Engineer: How does a small helical binder grip a surface where long, positively charged side chains lie among aromatic rings and other nonpolar groups? The target is a winged helix-turn-helix domain-containing protein from Butyricicoccus, and the design is a 66-residue minibinder.

Target: MIYPFNKKLRSNPRVRLYAEDDRFFGPGTKDLLAGIRKTGSVQQACAQMDLSYSKGRHMIRHMEAALETTLVERTRGGAGGGSAALTPAGEYLLDQFAAYEQAIKRYAQQQLQQFFPIEEQEGEQT

Starting binder: DDNEEVDFDEFVKSEEGKRILEQYDMSEKELLEIVDEQKIKTFSQLMEFLEQWRADMKDEDLWWYI

Structure prediction before any mutation:
């Protein structure tokens, strides 16, 4: 059977991490930590991804409970407001996950041709 | 007066503060960070936030963010 479709395929897997049976980290939590590092603010990071501040706090609480580790450090700021930053553990998690995610996505794309050989199957059989 | 400014550092150690922290499963540190970040000054503002907090805890679809 020649490749039966008129469309080329792409793959875009979603990568997630578990601590034991607790799914605690994936693309959304990655974006939240990246936003906190970029803006210095949990509120601004949440706003950038259309996430309520309260939901963002619950996500941080869940990640930190799952790893039993502080990932986000806050400094109270009084009238000017406080600031937020990633701890060394938070930086490690974000950077390593981003690299891991990219490696997985690259491998998935490389393997796609083996299972859906779009260009090599077309025209080989006549 | 629910519209008067509250000293939240004192509040979290009061009997009412301890009751609210237990009711909403929140630590002293967490409440103090929240009131600073959200610029909450009054008890009325705090209670409004806590209703949103409780509503968001019931959102079982948080996994789509993970």
């Amino acid at each position: 059977m020649i490749y039966p479709f008129n469309k080329k395929l792409r793959s875009n897997p979603r990568v997630r991490l578990y601590a034991e049976d607790d799914r605690f980290f994936g693309p959304g939590t990655k974006d939240l930590l990246a936003g906190i590092r970029k803006t210095g603010s949990v509120q601004q990071a949440c706003a950038q991804m259309d996430l309520s501040y309260s939901k963002g706090r619950h996500m941080i609480r869940h990640m930190e409970a799952a790893l039993e580790t502080t990932l986000v450090e806050r400094t109270r700021g009084g009238a000017g407001g406080g600031s937020a930053a990633l701890t060394p553990a938070g930086e490690y998690l974000l950077d390593q996950f981003a690299a891991y995610e990219q490696a997985i996505k690259r491998y998935a794309q490389q393997q796609l041709q083996q299972f859906f050989p779009i260009e090599e199957q077309e025209g080989e059989q006549t | 007066d629910d519209n008067e400014e509250v000293d939240f550092d004192e509040f979290v150690k009061s009997e009412e503060g301890k009751r609210i922290l237990e009711q909403y499963d929140m630590s002293e540190k967490e409440l103090l960070e929240i009131v600073d970040e959200q610029k909450i000054k009054t008890f009325s503002q705090l209670m409004e936030f806590l209703e949103q907090w409780r509503a968001d805890m019931k959102d079982e679809d948080l996994w789509w963010y993970i």

Analyst: It has to accommodate both kinds of chemistry at close quarters. Every structure and outcome here is a computed view of the interface, with no laboratory measurement behind it.

Engineer: Take the starting design as the parent. In binder helix 4, Trp53 lies against the target's Arg57 and His58, with a backbone hydrogen bond to His58. What does Trp53Gln do?

Analyst: It is predicted to be severely damaging. The mutant has no reliable placement on the target, suggesting that glutamine cannot replace the broad ring surface.

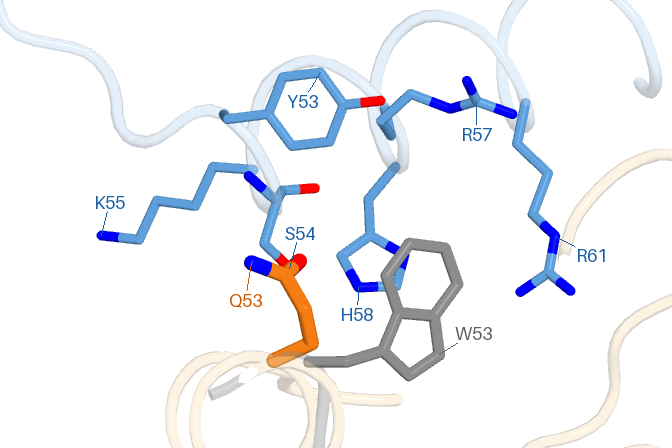
Trp53Gln overlaid on the parent's pose near target Arg57 and His58, with the old side chain gray, the new one orange and target residues blue. Each close-up shows one of several predicted models, with close polar atoms joined by dashes; only those that persist from model to model count as bonds in the text.

Engineer: Binder Leu62, in helix 5, touches target Lys55. How about Leu62Gln?

Analyst: It ranks about level, so the parent stays. Gln62 makes no lasting target contact, which suggests the leucine contributes little.

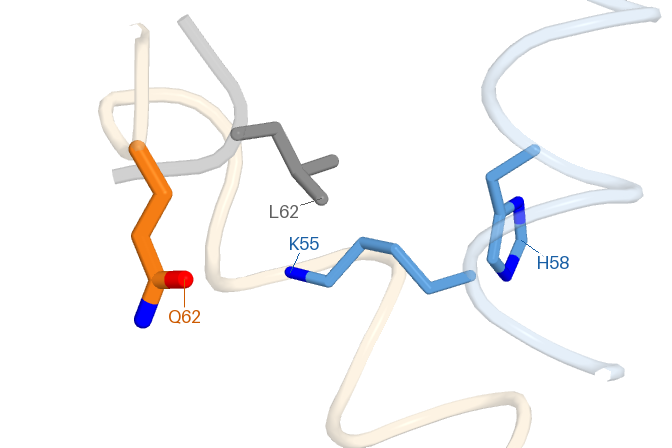
Leu62Gln with target Lys55 and His58.

Engineer: Met57, in binder helix 4, rests against target His58. And Met57Ala?

Analyst: That comes out ahead in the prediction and becomes the parent. Ala57 only grazes His58, so the contacts don't explain the gain. Alanine's preference for helices may help.

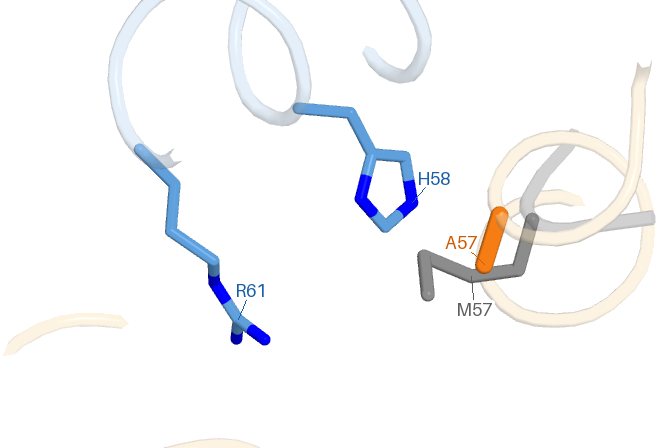
Met57Ala with target His58 and Arg61.

Engineer: In this parent, binder Leu62 touches target Met59. What about Leu62Phe?

Analyst: It is predicted to be tolerated, without displacing the parent. The ring reaches the target's Leu51, Lys55 and Met59, but extra contact here apparently adds little.

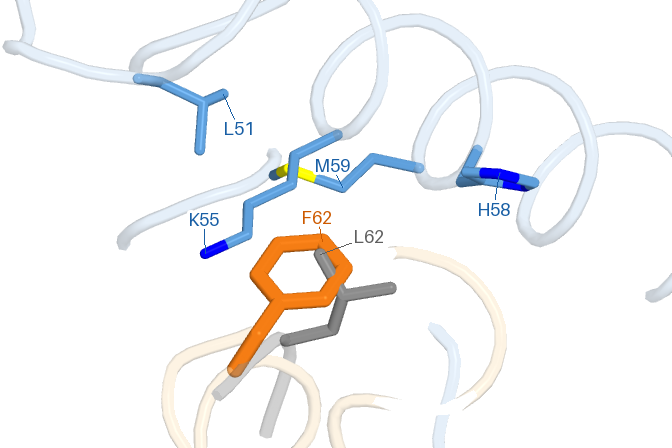
Leu62Phe with target Leu51, Lys55 and Met59.

Engineer: Glu33, in binder helix 3, forms salt bridges with target Arg57 and Arg74 and lies along the latter. What happens with Glu33Ala?

Analyst: The mutant ranks far lower, and no dependable bound arrangement emerges. Alanine lacks both the charge and the reach, which probably help hold this helix against the arginines.

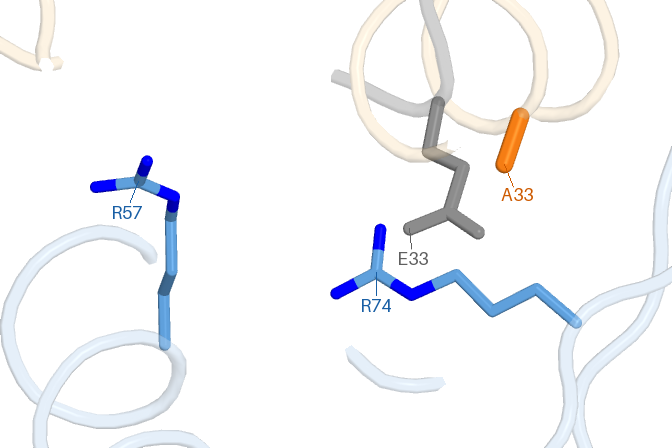
Glu33Ala with target Arg57 and Arg74.

Engineer: Its neighbor Ile34 sits against the target's Tyr53 and Arg57. How does Ile34Phe fare?

Analyst: It falls far behind in the prediction. Its position on the target is uncertain, so I can only infer that a rigid, bulky ring fits poorly here.

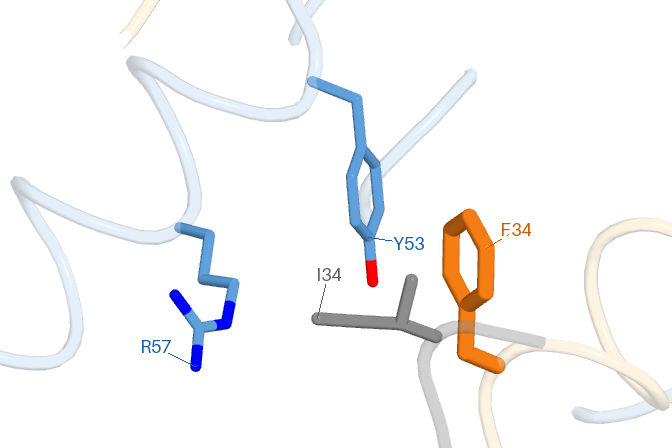
Ile34Phe with target Tyr53 and Arg57.

Engineer: And Ile34Asp, replacing the same isoleucine beside target Tyr53 and Arg57?

Analyst: That is predicted to be advantageous, and it is carried forward. Asp34 keeps both contacts, hydrogen-bonds to Tyr53, and forms salt bridges with target Arg57 and Arg74. The binder's other acids rearrange: Glu30 picks up Arg57, while Glu33 and Glu37 release it. A short carboxylate seems well matched to a spot flanked by arginines and a tyrosine hydroxyl.

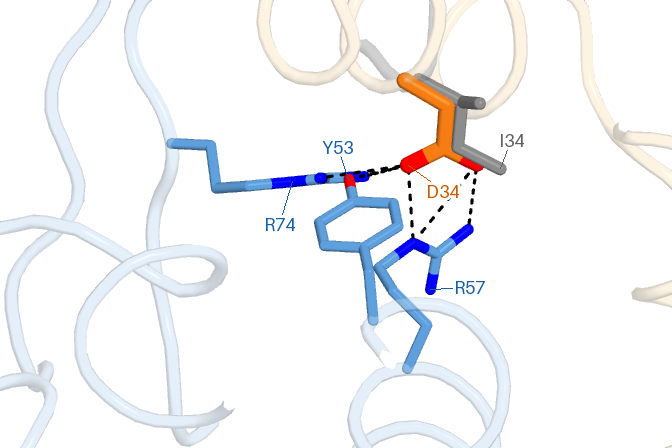
Ile34Asp with target Tyr53, Arg57 and Arg74.

Engineer: Further along helix 3, binder Gln38 hydrogen-bonds to target Gln43 and touches target Tyr53. What of Gln38Leu?

Analyst: It ranks higher and becomes the parent. Leu38 gives up the hydrogen bond but nestles against both residues, and binder Asp36 gains a hydrogen bond to the backbone of target Gly82. Covering the tyrosine with a nonpolar group may be worth more than a polar bond that water can also supply.

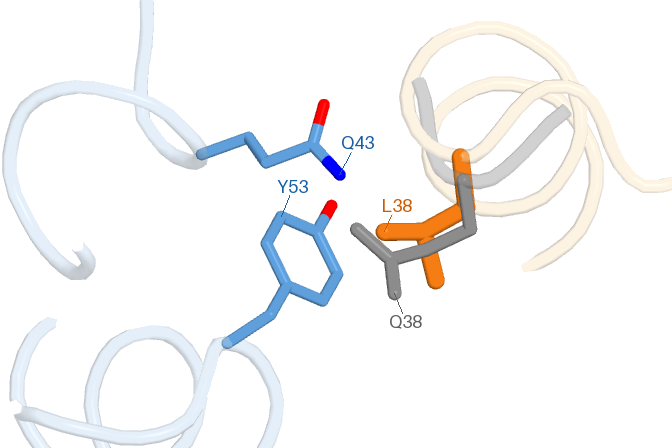
Gln38Leu with target Gln43 and Tyr53.

Engineer: The binder's last residue, Ile66, touches target Arg23, Phe24 and Phe25, and its backbone hydrogen-bonds to target Arg16. Does Ile66Thr matter?

Analyst: The ranking hardly moves, and the parent stays. Thr66 merely brushes those residues and the nearby Gly26 and Thr29, so a snug fit at this end seems unnecessary.

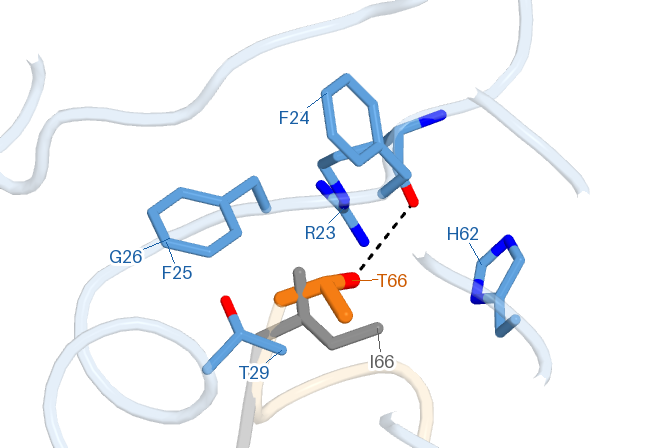
Ile66Thr with target Arg23, Phe24, Phe25, Gly26 and Thr29.

Engineer: Binder Asp34 bonds with target Tyr53, Arg57 and Arg74. What does Asp34Met do?

Analyst: It is predicted to be strongly damaging. Met34 still lies against Tyr53 and Arg57, but its hydrogen bond and salt bridges are gone. Binder Glu33 takes Arg57 back as Glu30 loses it. Nonpolar contact apparently cannot make up for the carboxylate.

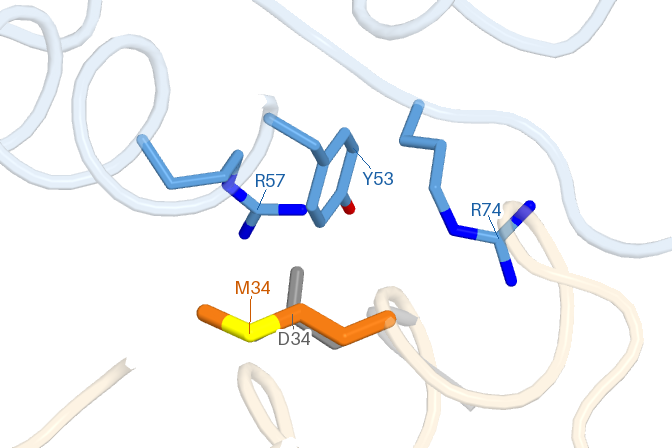
Asp34Met with target Tyr53, Arg57 and Arg74.

Engineer: Binder Leu38 rests against target Gln43 and Tyr53. How does Leu38Tyr compare?

Analyst: It comes out behind in the prediction. Tyr38 touches the same residues, so the contacts offer no clear cause. The larger, flatter side chain may fit less comfortably.

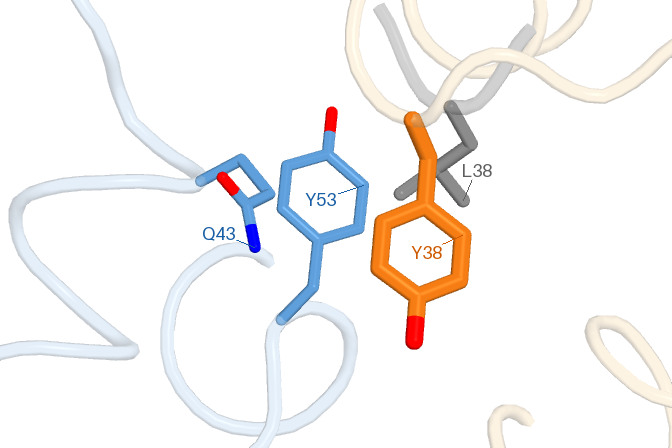
Leu38Tyr with target Gln43 and Tyr53.

Engineer: Leu32, also in binder helix 3, leans on Arg76 in a target loop. And Leu32Val?

Analyst: The prediction is essentially unchanged, so leucine stays. Valine still reaches Arg76, and the shorter side chain seems sufficient.

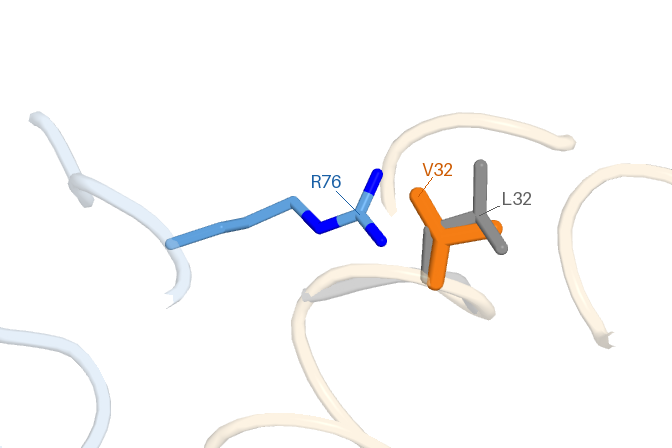
Leu32Val with target Arg76.

Engineer: In helix 5, binder Tyr65 touches target Leu51 and Met59 and shares a backbone hydrogen bond with target Gly28. What about Tyr65Leu?

Analyst: It ranks alongside the parent and isn't adopted. Leu65 has no persistent partner on the target, so the tyrosine's contacts look dispensable.

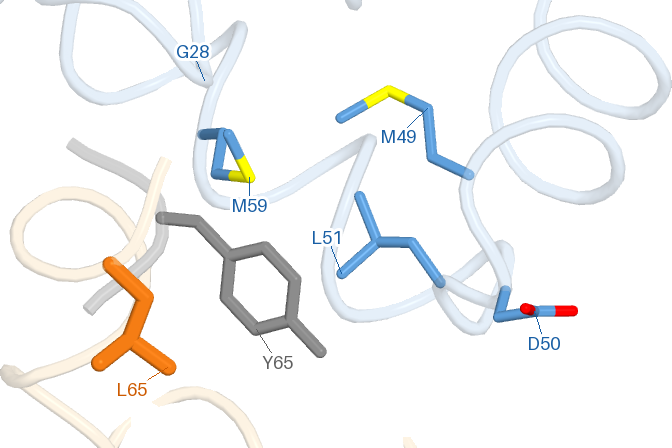
Tyr65Leu with target Gly28, Leu51 and Met59.

Engineer: Binder Leu62 lies against target Lys55 in the current parent. What comes of Leu62Glu?

Analyst: The swap is predicted to be tolerated, and the parent stands. Despite its opposite charge, Glu62 forms no stable contact with Lys55 or anything else on the target. With glutamine and phenylalanine also neutral in effect, this position appears permissive.

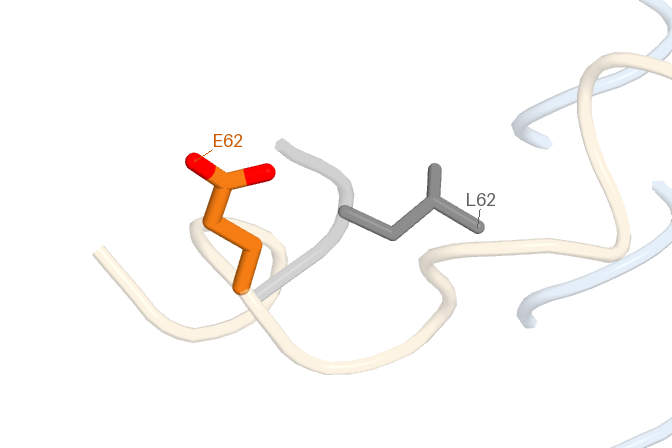
Leu62Glu, with the old binder overlaid on the new pose and no target residue near enough to draw.

Engineer: What about Asp34Asn, where the binder's aspartate hydrogen-bonds to target Tyr53 and pairs with Arg57 and Arg74?

Analyst: It ranks far lower. Asn34 hydrogen-bonds to Tyr53 and Arg57 but cannot form salt bridges. Elsewhere in the binder, Glu30 loses Arg57, Glu33 shifts from Arg74 to Arg57, and Asp36 takes up Arg74. Asparagine is nearly the same shape as aspartate, so charge is the likely difference.

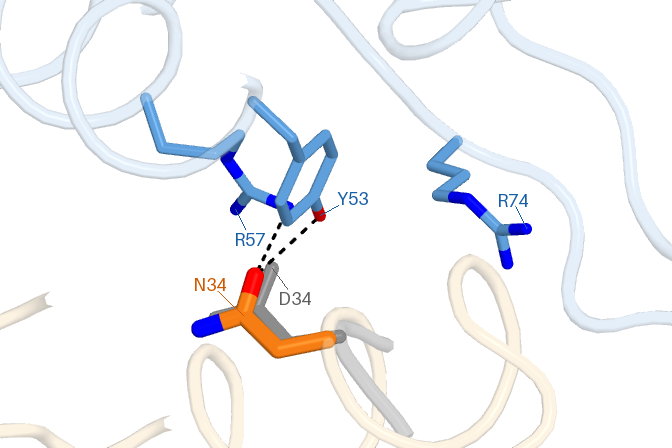
Asp34Asn with target Tyr53, Arg57 and Arg74.

Engineer: And Asp34Gln, from that same aspartate and its partners?

Analyst: This mutant also comes out far behind in the prediction. Gln34 touches target Tyr53 and Arg57 without bonding to either, and the neighboring acids shift as they do with asparagine. A longer neutral amide seems no substitute for the charge.

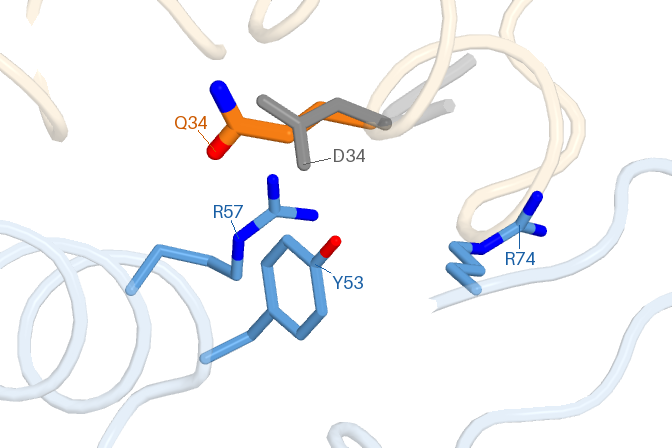
Asp34Gln with target Tyr53, Arg57 and Arg74.

Engineer: How does Leu38Glu fare, replacing the binder leucine against target Gln43 and Tyr53?

Analyst: It is predicted to be very damaging. Glu38 hydrogen-bonds to Gln43 and still touches Tyr53, but binder Asp34 loses its close fit against Arg57, and Asp36 loses the target's Arg76 and Gly77. An acid with no positive partner may be costly to shield from water, especially on a helix already crowded with acids.

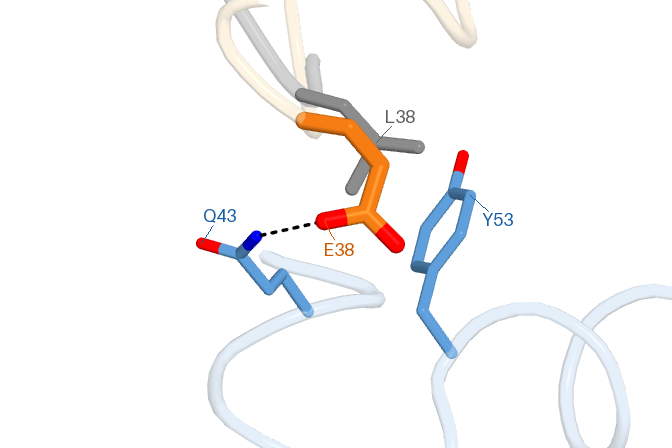
Leu38Glu with target Gln43 and Tyr53.

Engineer: Binder Ile66 meets target Arg16 and the strand from Arg23 to Phe25. What does Ile66Leu do?

Analyst: It ranks about the same, leaving the parent in place. Leu66 makes only glancing contact with the target's Arg14, Arg16, Pro27 and Gly28. As with threonine, loosening this end seems to cost little.

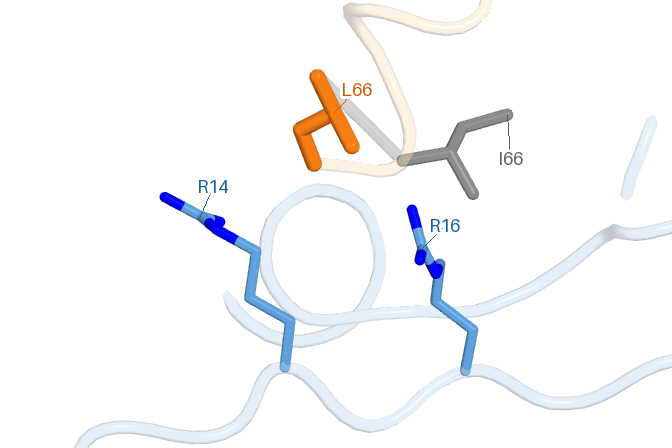
Ile66Leu, with the old binder overlaid on the new pose, near target Arg14 and Arg16.

Engineer: Which design is best overall?

Analyst: Ile34Asp/Gln38Leu/Met57Ala. It ranks far higher than the start and its interface is predicted with confidence, though whether it really binds is unknown.

Final binder: DDNEEVDFDEFVKSEEGKRILEQYDMSEKELLEDVDELKIKTFSQLMEFLEQWRADAKDEDLWWYI

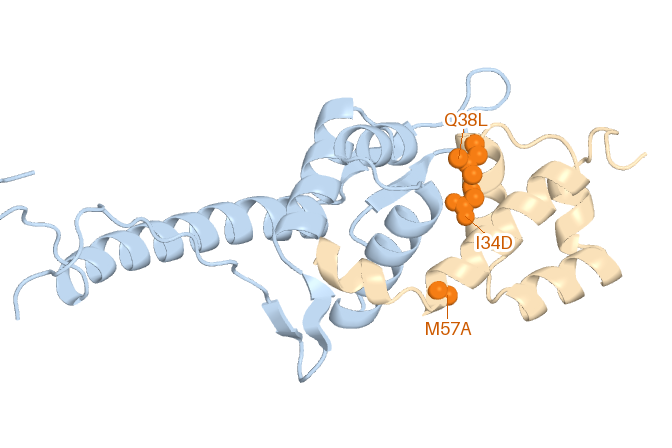
The final complex, with the target pale blue, the binder pale orange and the side chains that differ from the start as orange spheres.

Engineer: What does this target want from a binder?

Analyst: The predictions favor an acidic helix facing the target's Arg57 and Arg74, with glutamate at binder position 33 and aspartate at 34. Beside those acids, they favor a medium-sized nonpolar residue, leucine, at 38 against target Gln43 and Tyr53. In helix 4, they favor tryptophan at 53 over target Arg57 and His58, and alanine over methionine at 57. Binder positions 32, 62, 65 and 66 accept the swaps tried, with no gain. The changes to avoid are removing the charge at 33 or 34, putting a bulky ring at 34 or 38, adding an acid at 38, and trading the tryptophan for a smaller polar side chain.